Q: The target is the RNA-binding protein KhpA from Leptospiraceae: MSRDEMPAELISPQGLISFVCQNLISKPESLKISEIPGSEETVIEIRVDSDDVGKIIGKNGSVARSIRTLVSAMGSRSGVNYVVEIVD

The starting binder is a nanobody, numbered sequentially rather than by an antibody scheme: QVQLVESGGALVQPGGSLRLSCAASGRTSNIYTVRWYRQAPGKEREWVAYIRFSDGLTLYEDSVKGRFTISRDDARNTVYLQMNSLKPEDTAVYYCAAFEPREFGLKAYWGQGTQVTVSS

In silico complex, binder last:
């Protein structure tokens, strides 16, 4: 699938996070992603069912770190300093 | 554990003001942020205001900027939401949540909610 065929919302940090998280969790209907913009940083709050938090974090934080790395790279391209928070 | 109790919700006319309180008790020393959320009938709970305890940073959702102010009283372990210039679309149950750091994320503690109704 080429980039031109992807929905526009999958190109944003929220869209990327939603796409990844929905494929990892057992209760995707409980996934809520909020953007909290500030002058020096923008917080992206990821809320999931408490039973799914471990799946978003991954062993030794591997999944959480990967999400943070990808979102940070997107922010560098657009000039936005994103901080990802995973919340149960 | 942390327990939160919201108070101050009421029925007010458009243009009025209310101050909500979020009183924290229990082991409150590790709270990183407190945030206000609201949930209108038939809608999802949405973030409204944010305060970070380490430096006092405050953030607001666009529709409430300039009208709502979040503040903290350390001595009383209480966070406030001052709501001015209230509009019917501000009608909702307002929840506060306190967030503690964990190794890879945050643990949230929720209050029970307080009803705000803005109606003529």
């Amino acid at each position: 699938m080429s980039r031109d065929e992807m929905p526009a919302e999958l190109i944003s940090p929220q869209g990327l996070i939603s796409f990844v998280c929905q494929n990892l969790i057992s209760k995707p209907e409980s996934l809520k992603i909020s953007e909290i913009p500030g002058s020096e940083e923008t917080v992206i709050e990821i809320r999931v069912d408490s039973d799914d938090v471990g799946k978003i974090i991954g062993k030794n934080g591997s999944v959480a770190r990967s999400i943070r790395t990808l979102v940070s790279a997107m922010g560098s391209r657009s000039g936005v300093n994103y901080v990802v928070e995973i919340v149960d | 554990q942390v327990q939160l109790v919201e108070s101050g919700g009421a029925l007010v006319q458009p243009g009025g003001s209310l101050r909500l309180s979020c009183a924290a008790s229990g082991r409150t020393s590790n709270i990183y942020t407190v945030r206000w959320y609201r949930q209108a009938p038939g809608k999802e709970r949405e973030w409204v205001a944010y305060i970070r305890f380490s430096d006092g940073l405050t953030l607001y959702e666009d529709s409430v900027k300039g009208r709502f102010t979040i503040s903290r009283d350390d001595a009383r372990n209480t966070v406030y939401l001052q709501m001015n210039s209230l509009k019917p679309e501000d009608t909702a149950v307002y929840y506060c949540a306190a967030f503690e750091p964990r190794e890879f994320g945050l643990k949230a503690y929720w209050g029970q909610g307080t009803q705000v109704t803005v109606s003529s």

A: All structures and outcomes here are computed predictions, not measurements.

Q: The binder's Tyr50, in CDR2, rests on target Ile36. Its Leu106, in CDR3, lies against target Glu85 and Val87 and pairs backbones with Ile86. Briefly: Y50L with L106Y, and predicted binding?

A: They impair it greatly, so the starting design remains the parent, the one being built on. The mutant has no reliable pose, so contacts cannot explain the loss, and neither mutation can be blamed alone.

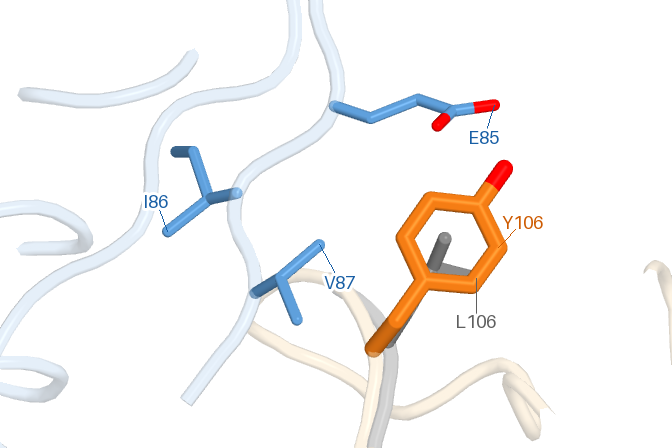
L106Y laid onto the parent's pose beside target Glu85, Ile86 and Val87, with the old side chain gray, the new one orange and target residues blue. The close-ups each come from a single predicted structure, whose polar contacts are dashed; the discussion ignores those that don't recur across predictions.

Q: The binder's Ala108, in CDR3, hydrogen-bonds through its backbone to target Asp88. Does A108T damage predicted binding?

A: It doesn't; predicted binding improves, and A108T joins the parent. Threonine keeps the backbone bond and adds a hydrogen bond to target Arg47. Its hydroxyl probably gives that arginine a partner that alanine's methyl cannot.

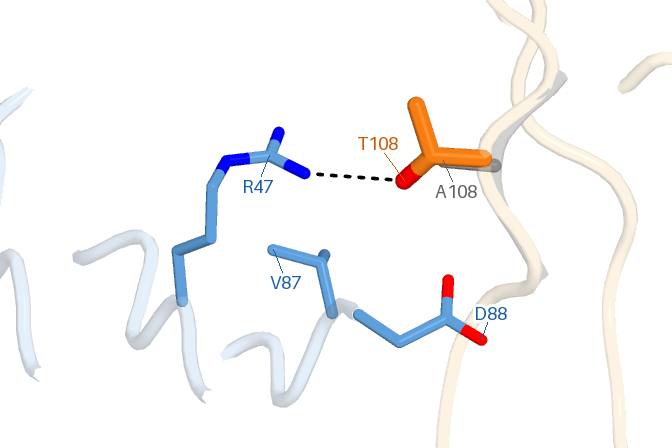
A108T with target Arg47, Val87 and Asp88.

Q: Gly105 in CDR3 only grazes target Ile86. With G105S, does the modelled binder hold on any differently?

A: Yes, it is predicted to hold on better, and G105S is kept. Serine settles against target Ile86, while the binder's Leu106 gains a backbone hydrogen bond with target Asp88. The side chain may fill empty space and steady a flexible loop.

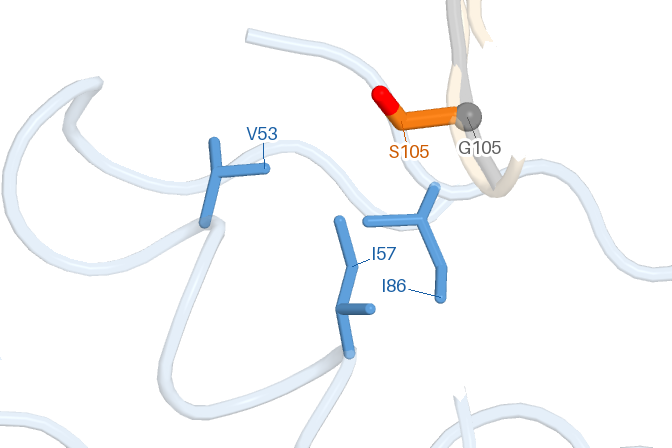
G105S with target Val53, Ile57 and Ile86.

Q: Leu59 in CDR2 covers target Ile36, Pro37 and Gly38. Is the L59A mutant expected to bind more tightly than the parent?

A: No, less tightly in the model, so leucine stays. Alanine only brushes target Ile36 and Pro37, and seems too short to cover this nonpolar stretch of strand.

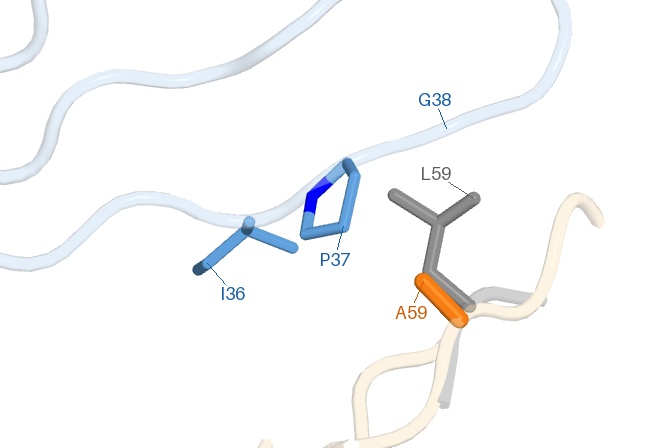
L59A with target Ile36, Pro37 and Gly38.

Q: In CDR3, Phe99 leans on target Val87, and Ser105 on target Ile86. In the model, do F99Y and S105Y together tighten or loosen the complex?

A: They tighten the modelled complex, and both enter the parent. Tyr99 still meets target Val87 and adds hydrogen bonds to Glu45 and Arg47. Tyr105 spreads across target Val53, Ile57, Ile86 and Asp88. The binder's Tyr37 and Thr108 gain hydrogen bonds to target Arg47 and Asp88 respectively, though its Leu106 loses the backbone bond to Asp88. Either the added hydroxyl at 99 or the broad ring at 105 could be responsible; this mutant doesn't separate them.

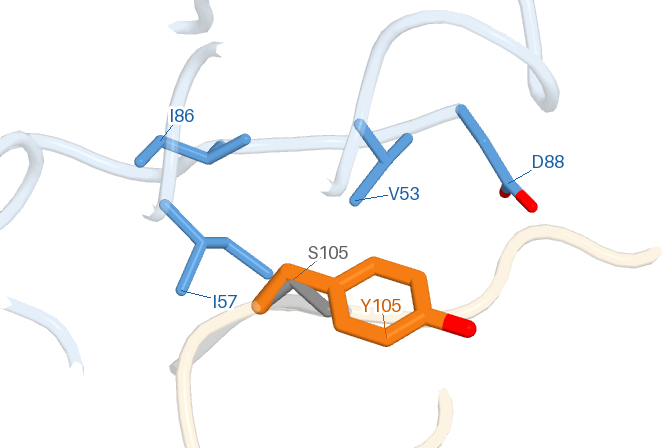
S105Y with target Val53, Ile57, Ile86 and Asp88.

Q: The binder's Tyr99 now reaches target Glu45, Arg47 and Val87. Does Y99L favour predicted binding or disfavour it?

A: Neither, it seems, and the parent keeps tyrosine. Leucine gives up the hydrogen bonds but stays against target Val87, while the binder's Tyr50 gains a hydrogen bond to target Glu85. Perhaps the nonpolar contact matters more than the hydroxyl, or shifts nearby compensate.

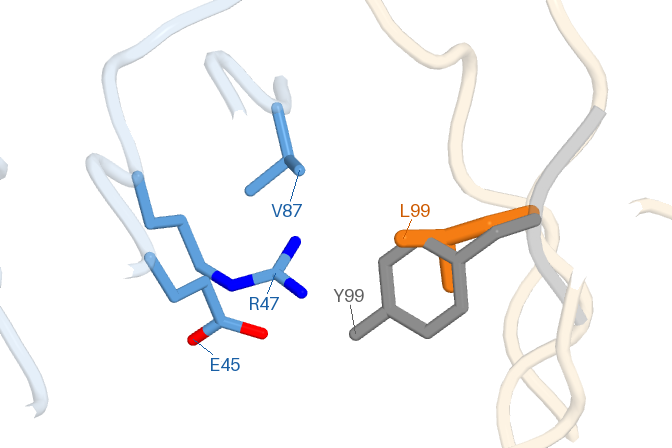
Y99L with target Glu45, Arg47 and Val87.

Q: Arg35 in CDR1 forms salt bridges with target Glu45 and Glu85 and touches Ile36. Briefly: R35H and predicted binding?

A: It impairs it, so arginine stays. Histidine makes no lasting contact, and the binder's Tyr50 and Leu59 slip off target Ile36. Shorter and mostly uncharged, histidine is probably a poor partner for the glutamates.

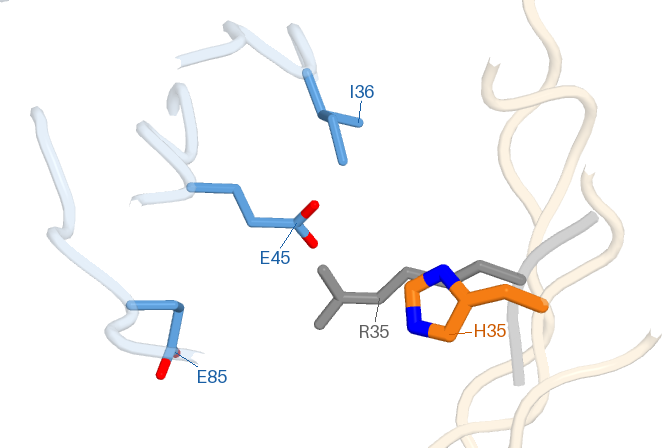
R35H with target Ile36, Glu45 and Glu85.

Q: The binder's Tyr99 bonds to target Glu45 and Arg47, its Leu106 lies on target Glu85, and both cover Val87. Does Y99R with L106N damage predicted binding?

A: It does; predicted binding suffers badly, and neither is kept. Arg99 retains target Val87 and forms salt bridges with Glu45 and Glu85, but sits near the positive Arg47. Asn106 keeps only the backbone bond to target Ile86. Charge repulsion, lost nonpolar contact or both may outweigh the new bridges.

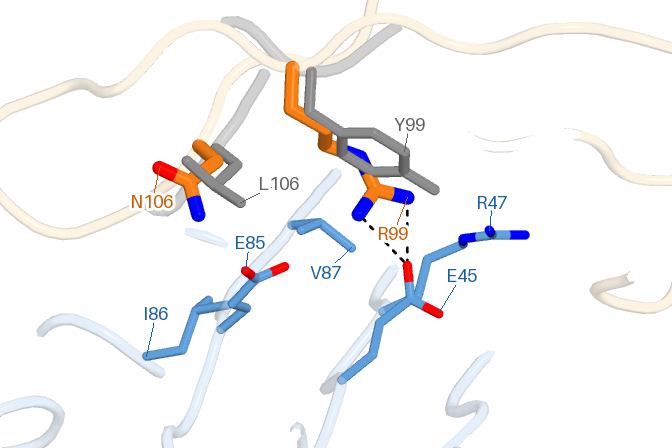
Y99R and L106N with target Glu45, Arg47, Glu85, Ile86 and Val87.

Q: The binder's Leu106 rests on target Glu85 and Val87, and its Thr108 bonds to target Arg47 and Asp88. With L106A and T108E, does the modelled binder hold on any differently?

A: Yes, it is predicted to lose some hold, so the parent stands. Ala106 no longer reaches target Val87. Glu108 forms a salt bridge with target Arg47 but approaches the negative Glu45, and the binder's Lys107 loses its bridge to target Asp88. With opposite target charges so close together, a new charge may be repelled as well as attracted, though the trimmed leucine could also explain the loss.

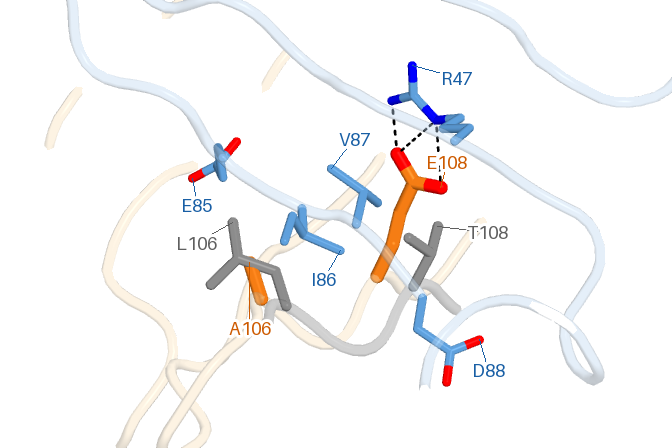
L106A and T108E with target Arg47, Glu85, Ile86, Val87 and Asp88.

Q: Take the binder's Thr108 alone, with its bonds to target Arg47 and Asp88. Is the T108N mutant expected to bind more tightly than the parent?

A: No, far less tightly in the model, and threonine stays. Asparagine still bonds to target Arg47, touches Val87 and pairs backbones with Asp88, but its side chain makes no bond to Asp88. The binder's Leu106 also leaves target Val87. Threonine's compact, branched shape may fit better, although the contacts don't fully explain so large a drop.

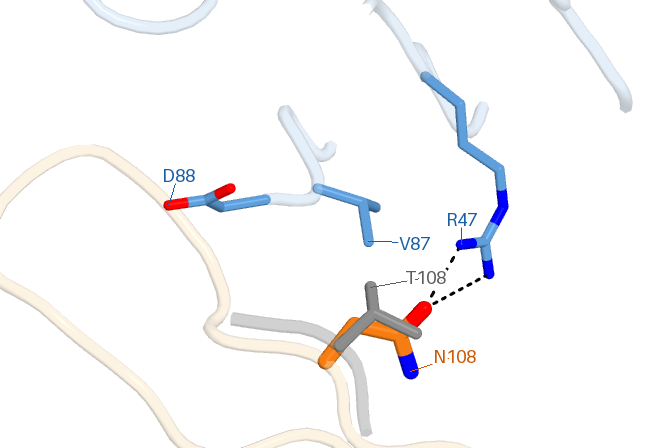
T108N with target Arg47, Val87 and Asp88.

Q: Back to the binder's Arg35, which meets target Ile36, Glu45 and Glu85. In the model, does R35Y tighten or loosen the complex?

A: It loosens the modelled complex and is dropped. Tyrosine preserves contact with target Ile36 but forms no salt bridges. Together with the histidine result, this suggests that the position needs a long, positively charged side chain.

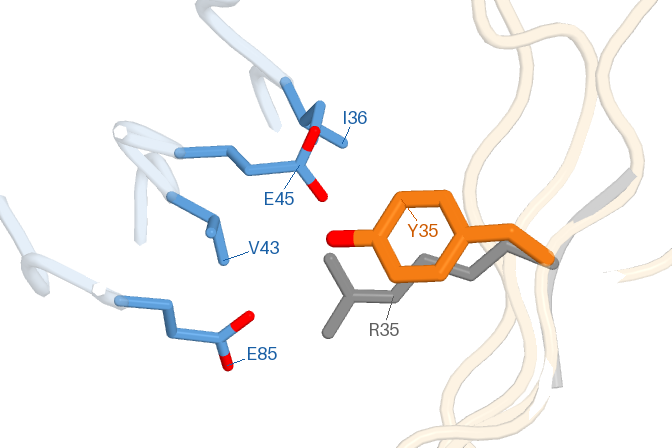
R35Y with target Ile36, Val43, Glu45 and Glu85.

Q: Arg52 in CDR2 forms a salt bridge with Glu41 in a target loop, while the binder's Tyr105 spans target Val53, Ile57, Ile86 and Asp88. Do R52G and Y105N favour predicted binding or disfavour it?

A: They strongly disfavour it, and the parent is unchanged. Gly52 has no stable contact, and Asn105 keeps the nonpolar neighbours but loses target Asp88. Both the missing bridge and a polar amide on a greasy patch are plausible costs, in unknown proportions.

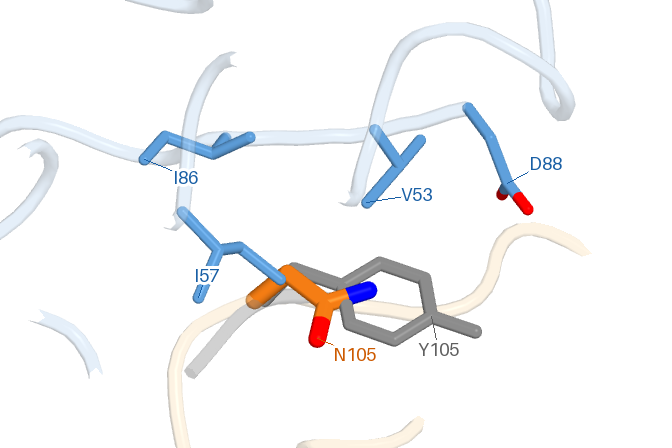
Y105N with target Val53, Ile57, Ile86 and Asp88.

Q: The binder's Tyr99 and Leu106 share target Val87 and also reach its charged neighbours. Briefly: Y99I with L106A, and predicted binding?

A: They impair it, so neither is carried forward. Ile99 merely skims target Arg47 and Val87, and Ala106 makes only backbone bonds, to target Ile86 and Asp88. Uncovering Val87 from both positions is a likely cause.

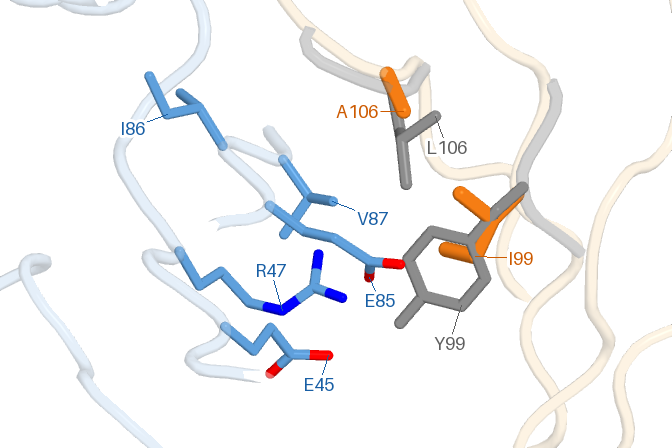
L106A and Y99I with target Glu45, Arg47, Glu85, Ile86 and Val87.

Q: Lys107 in CDR3 has a salt bridge to target Asp88, and the binder's Tyr99 contacts target Glu45, Arg47 and Val87. Does Y99Q with K107E damage predicted binding?

A: It doesn't; predicted binding is about the same, and the parent stays. Yet Gln99 hardly reaches the target, and Glu107 sits near the like-charged target Asp88. New contacts from the binder's Tyr37 to target Glu45, and from its Tyr50 to target Val43 and Glu85, may compensate, or the lost interactions may be worth little.

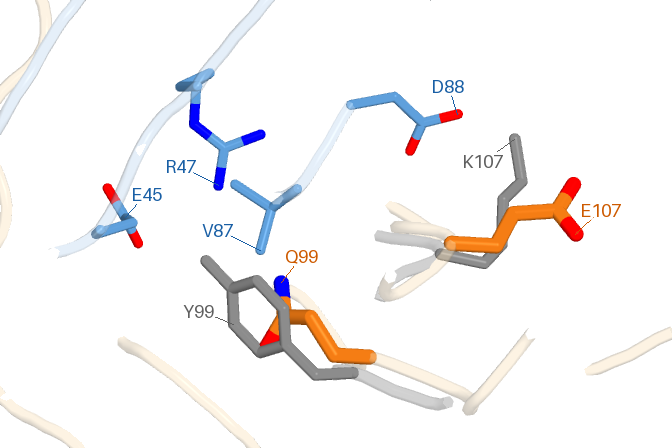
Y99Q and K107E with target Glu45, Arg47, Val87 and Asp88.

Q: The binder's Tyr105 stretches from the target's helical Val53 and Ile57 to Ile86 and Asp88. Is the Y105V mutant expected to bind more tightly than the parent?

A: No, less tightly by prediction, so tyrosine remains. Valine misses target Val53, and the binder's Leu106, Lys107 and Thr108 lose contacts with target Val87, Asp88 and Arg47 respectively. Being nonpolar seems insufficient here; the ring's reach probably matters.

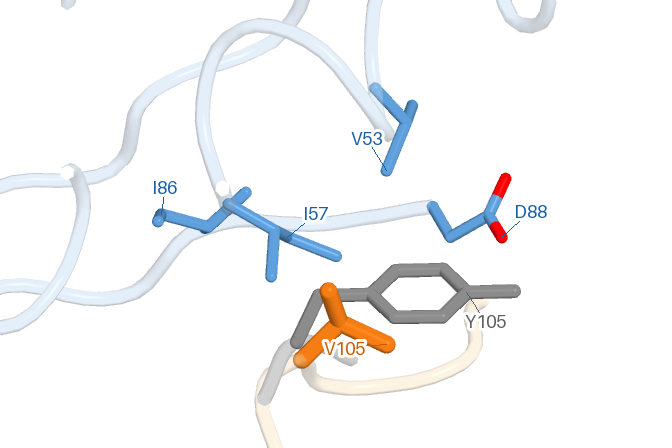
Y105V with target Val53, Ile57, Ile86 and Asp88.

Q: In this parent, Leu59 lies against target Ile36 and Gly38. In the model, does L59K tighten or loosen the complex?

A: Neither; the modelled complex is about as tight, and leucine is retained. Lysine runs along target Ile36, Pro37 and Gly38 and bonds to the backbone of Glu41, while the binder's Tyr37 and Thr108 lose hydrogen bonds. Its long carbon chain likely replaces leucine's surface in a way alanine cannot.

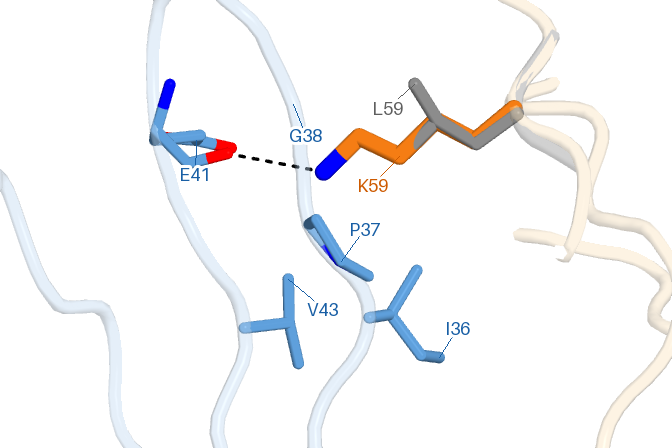
L59K with target Ile36, Pro37, Gly38, Glu41 and Val43.

Q: The binder's Leu106 touches target Glu85 and Val87 and pairs with the Ile86 backbone. Does L106Y alone favour predicted binding or disfavour it?

A: Neither, it seems, so the parent stands. Tyrosine preserves those contacts and adds a backbone bond to target Asp88, while the binder's Thr108 loses a bond to that residue. There appears to be room for a ring. That casts suspicion on Y50L in the first mutant, though the parents differ.

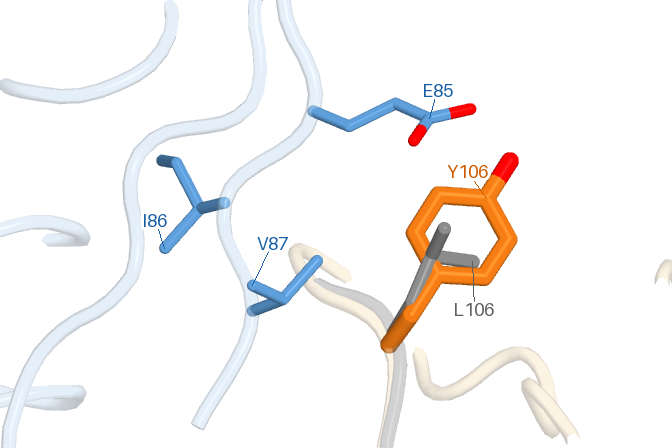
L106Y with target Glu85, Ile86 and Val87.

Q: Which design comes out best overall?

A: The one carrying F99Y, G105Y (by way of serine) and A108T, all in CDR3. It is predicted to bind far better than the starting design, with a confidently modelled interface: QVQLVESGGALVQPGGSLRLSCAASGRTSNIYTVRWYRQAPGKEREWVAYIRFSDGLTLYEDSVKGRFTISRDDARNTVYLQMNSLKPEDTAVYYCAAYEPREFYLKTYWGQGTQVTVSS

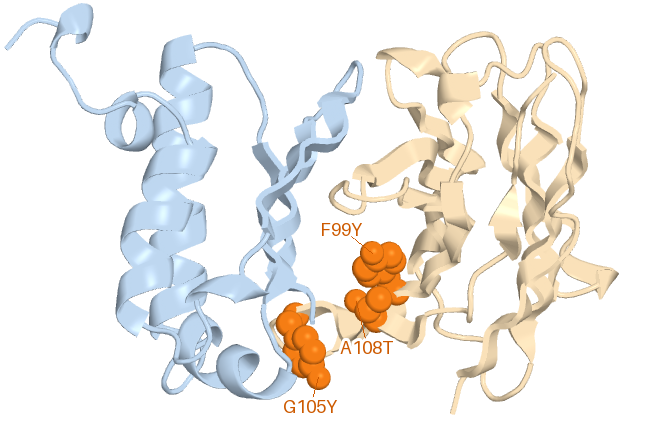
The whole final complex, with the target pale blue, the binder pale orange and side chains that differ from the start as orange spheres.

Q: What does this target want from a binder?

A: The predictions favour a CDR3 that pairs backbones with target Ile86 and covers the nonpolar surface around it. In the binder, that means tyrosine at 105 to reach target Val53 and Ile57, a bulky leucine or tyrosine at 106 over target Val87, and threonine at 108 between target Arg47 and Asp88. Outside CDR3, they favour Arg35 facing target Glu45 and Glu85, and leucine or lysine at 59 along target Ile36. Keeping the binder's Tyr50 and Arg52 looks prudent, though neither is changed alone, while its positions 99 and 107 appear more tolerant.

The predictions argue against removing the binder's charge at 35, shrinking 59 or 105, or placing asparagine at 108. Less certainly, since the evidence comes from paired mutations, they discourage small side chains at 106 and new charges at 99 or 108, where target Glu45 and Arg47 sit side by side.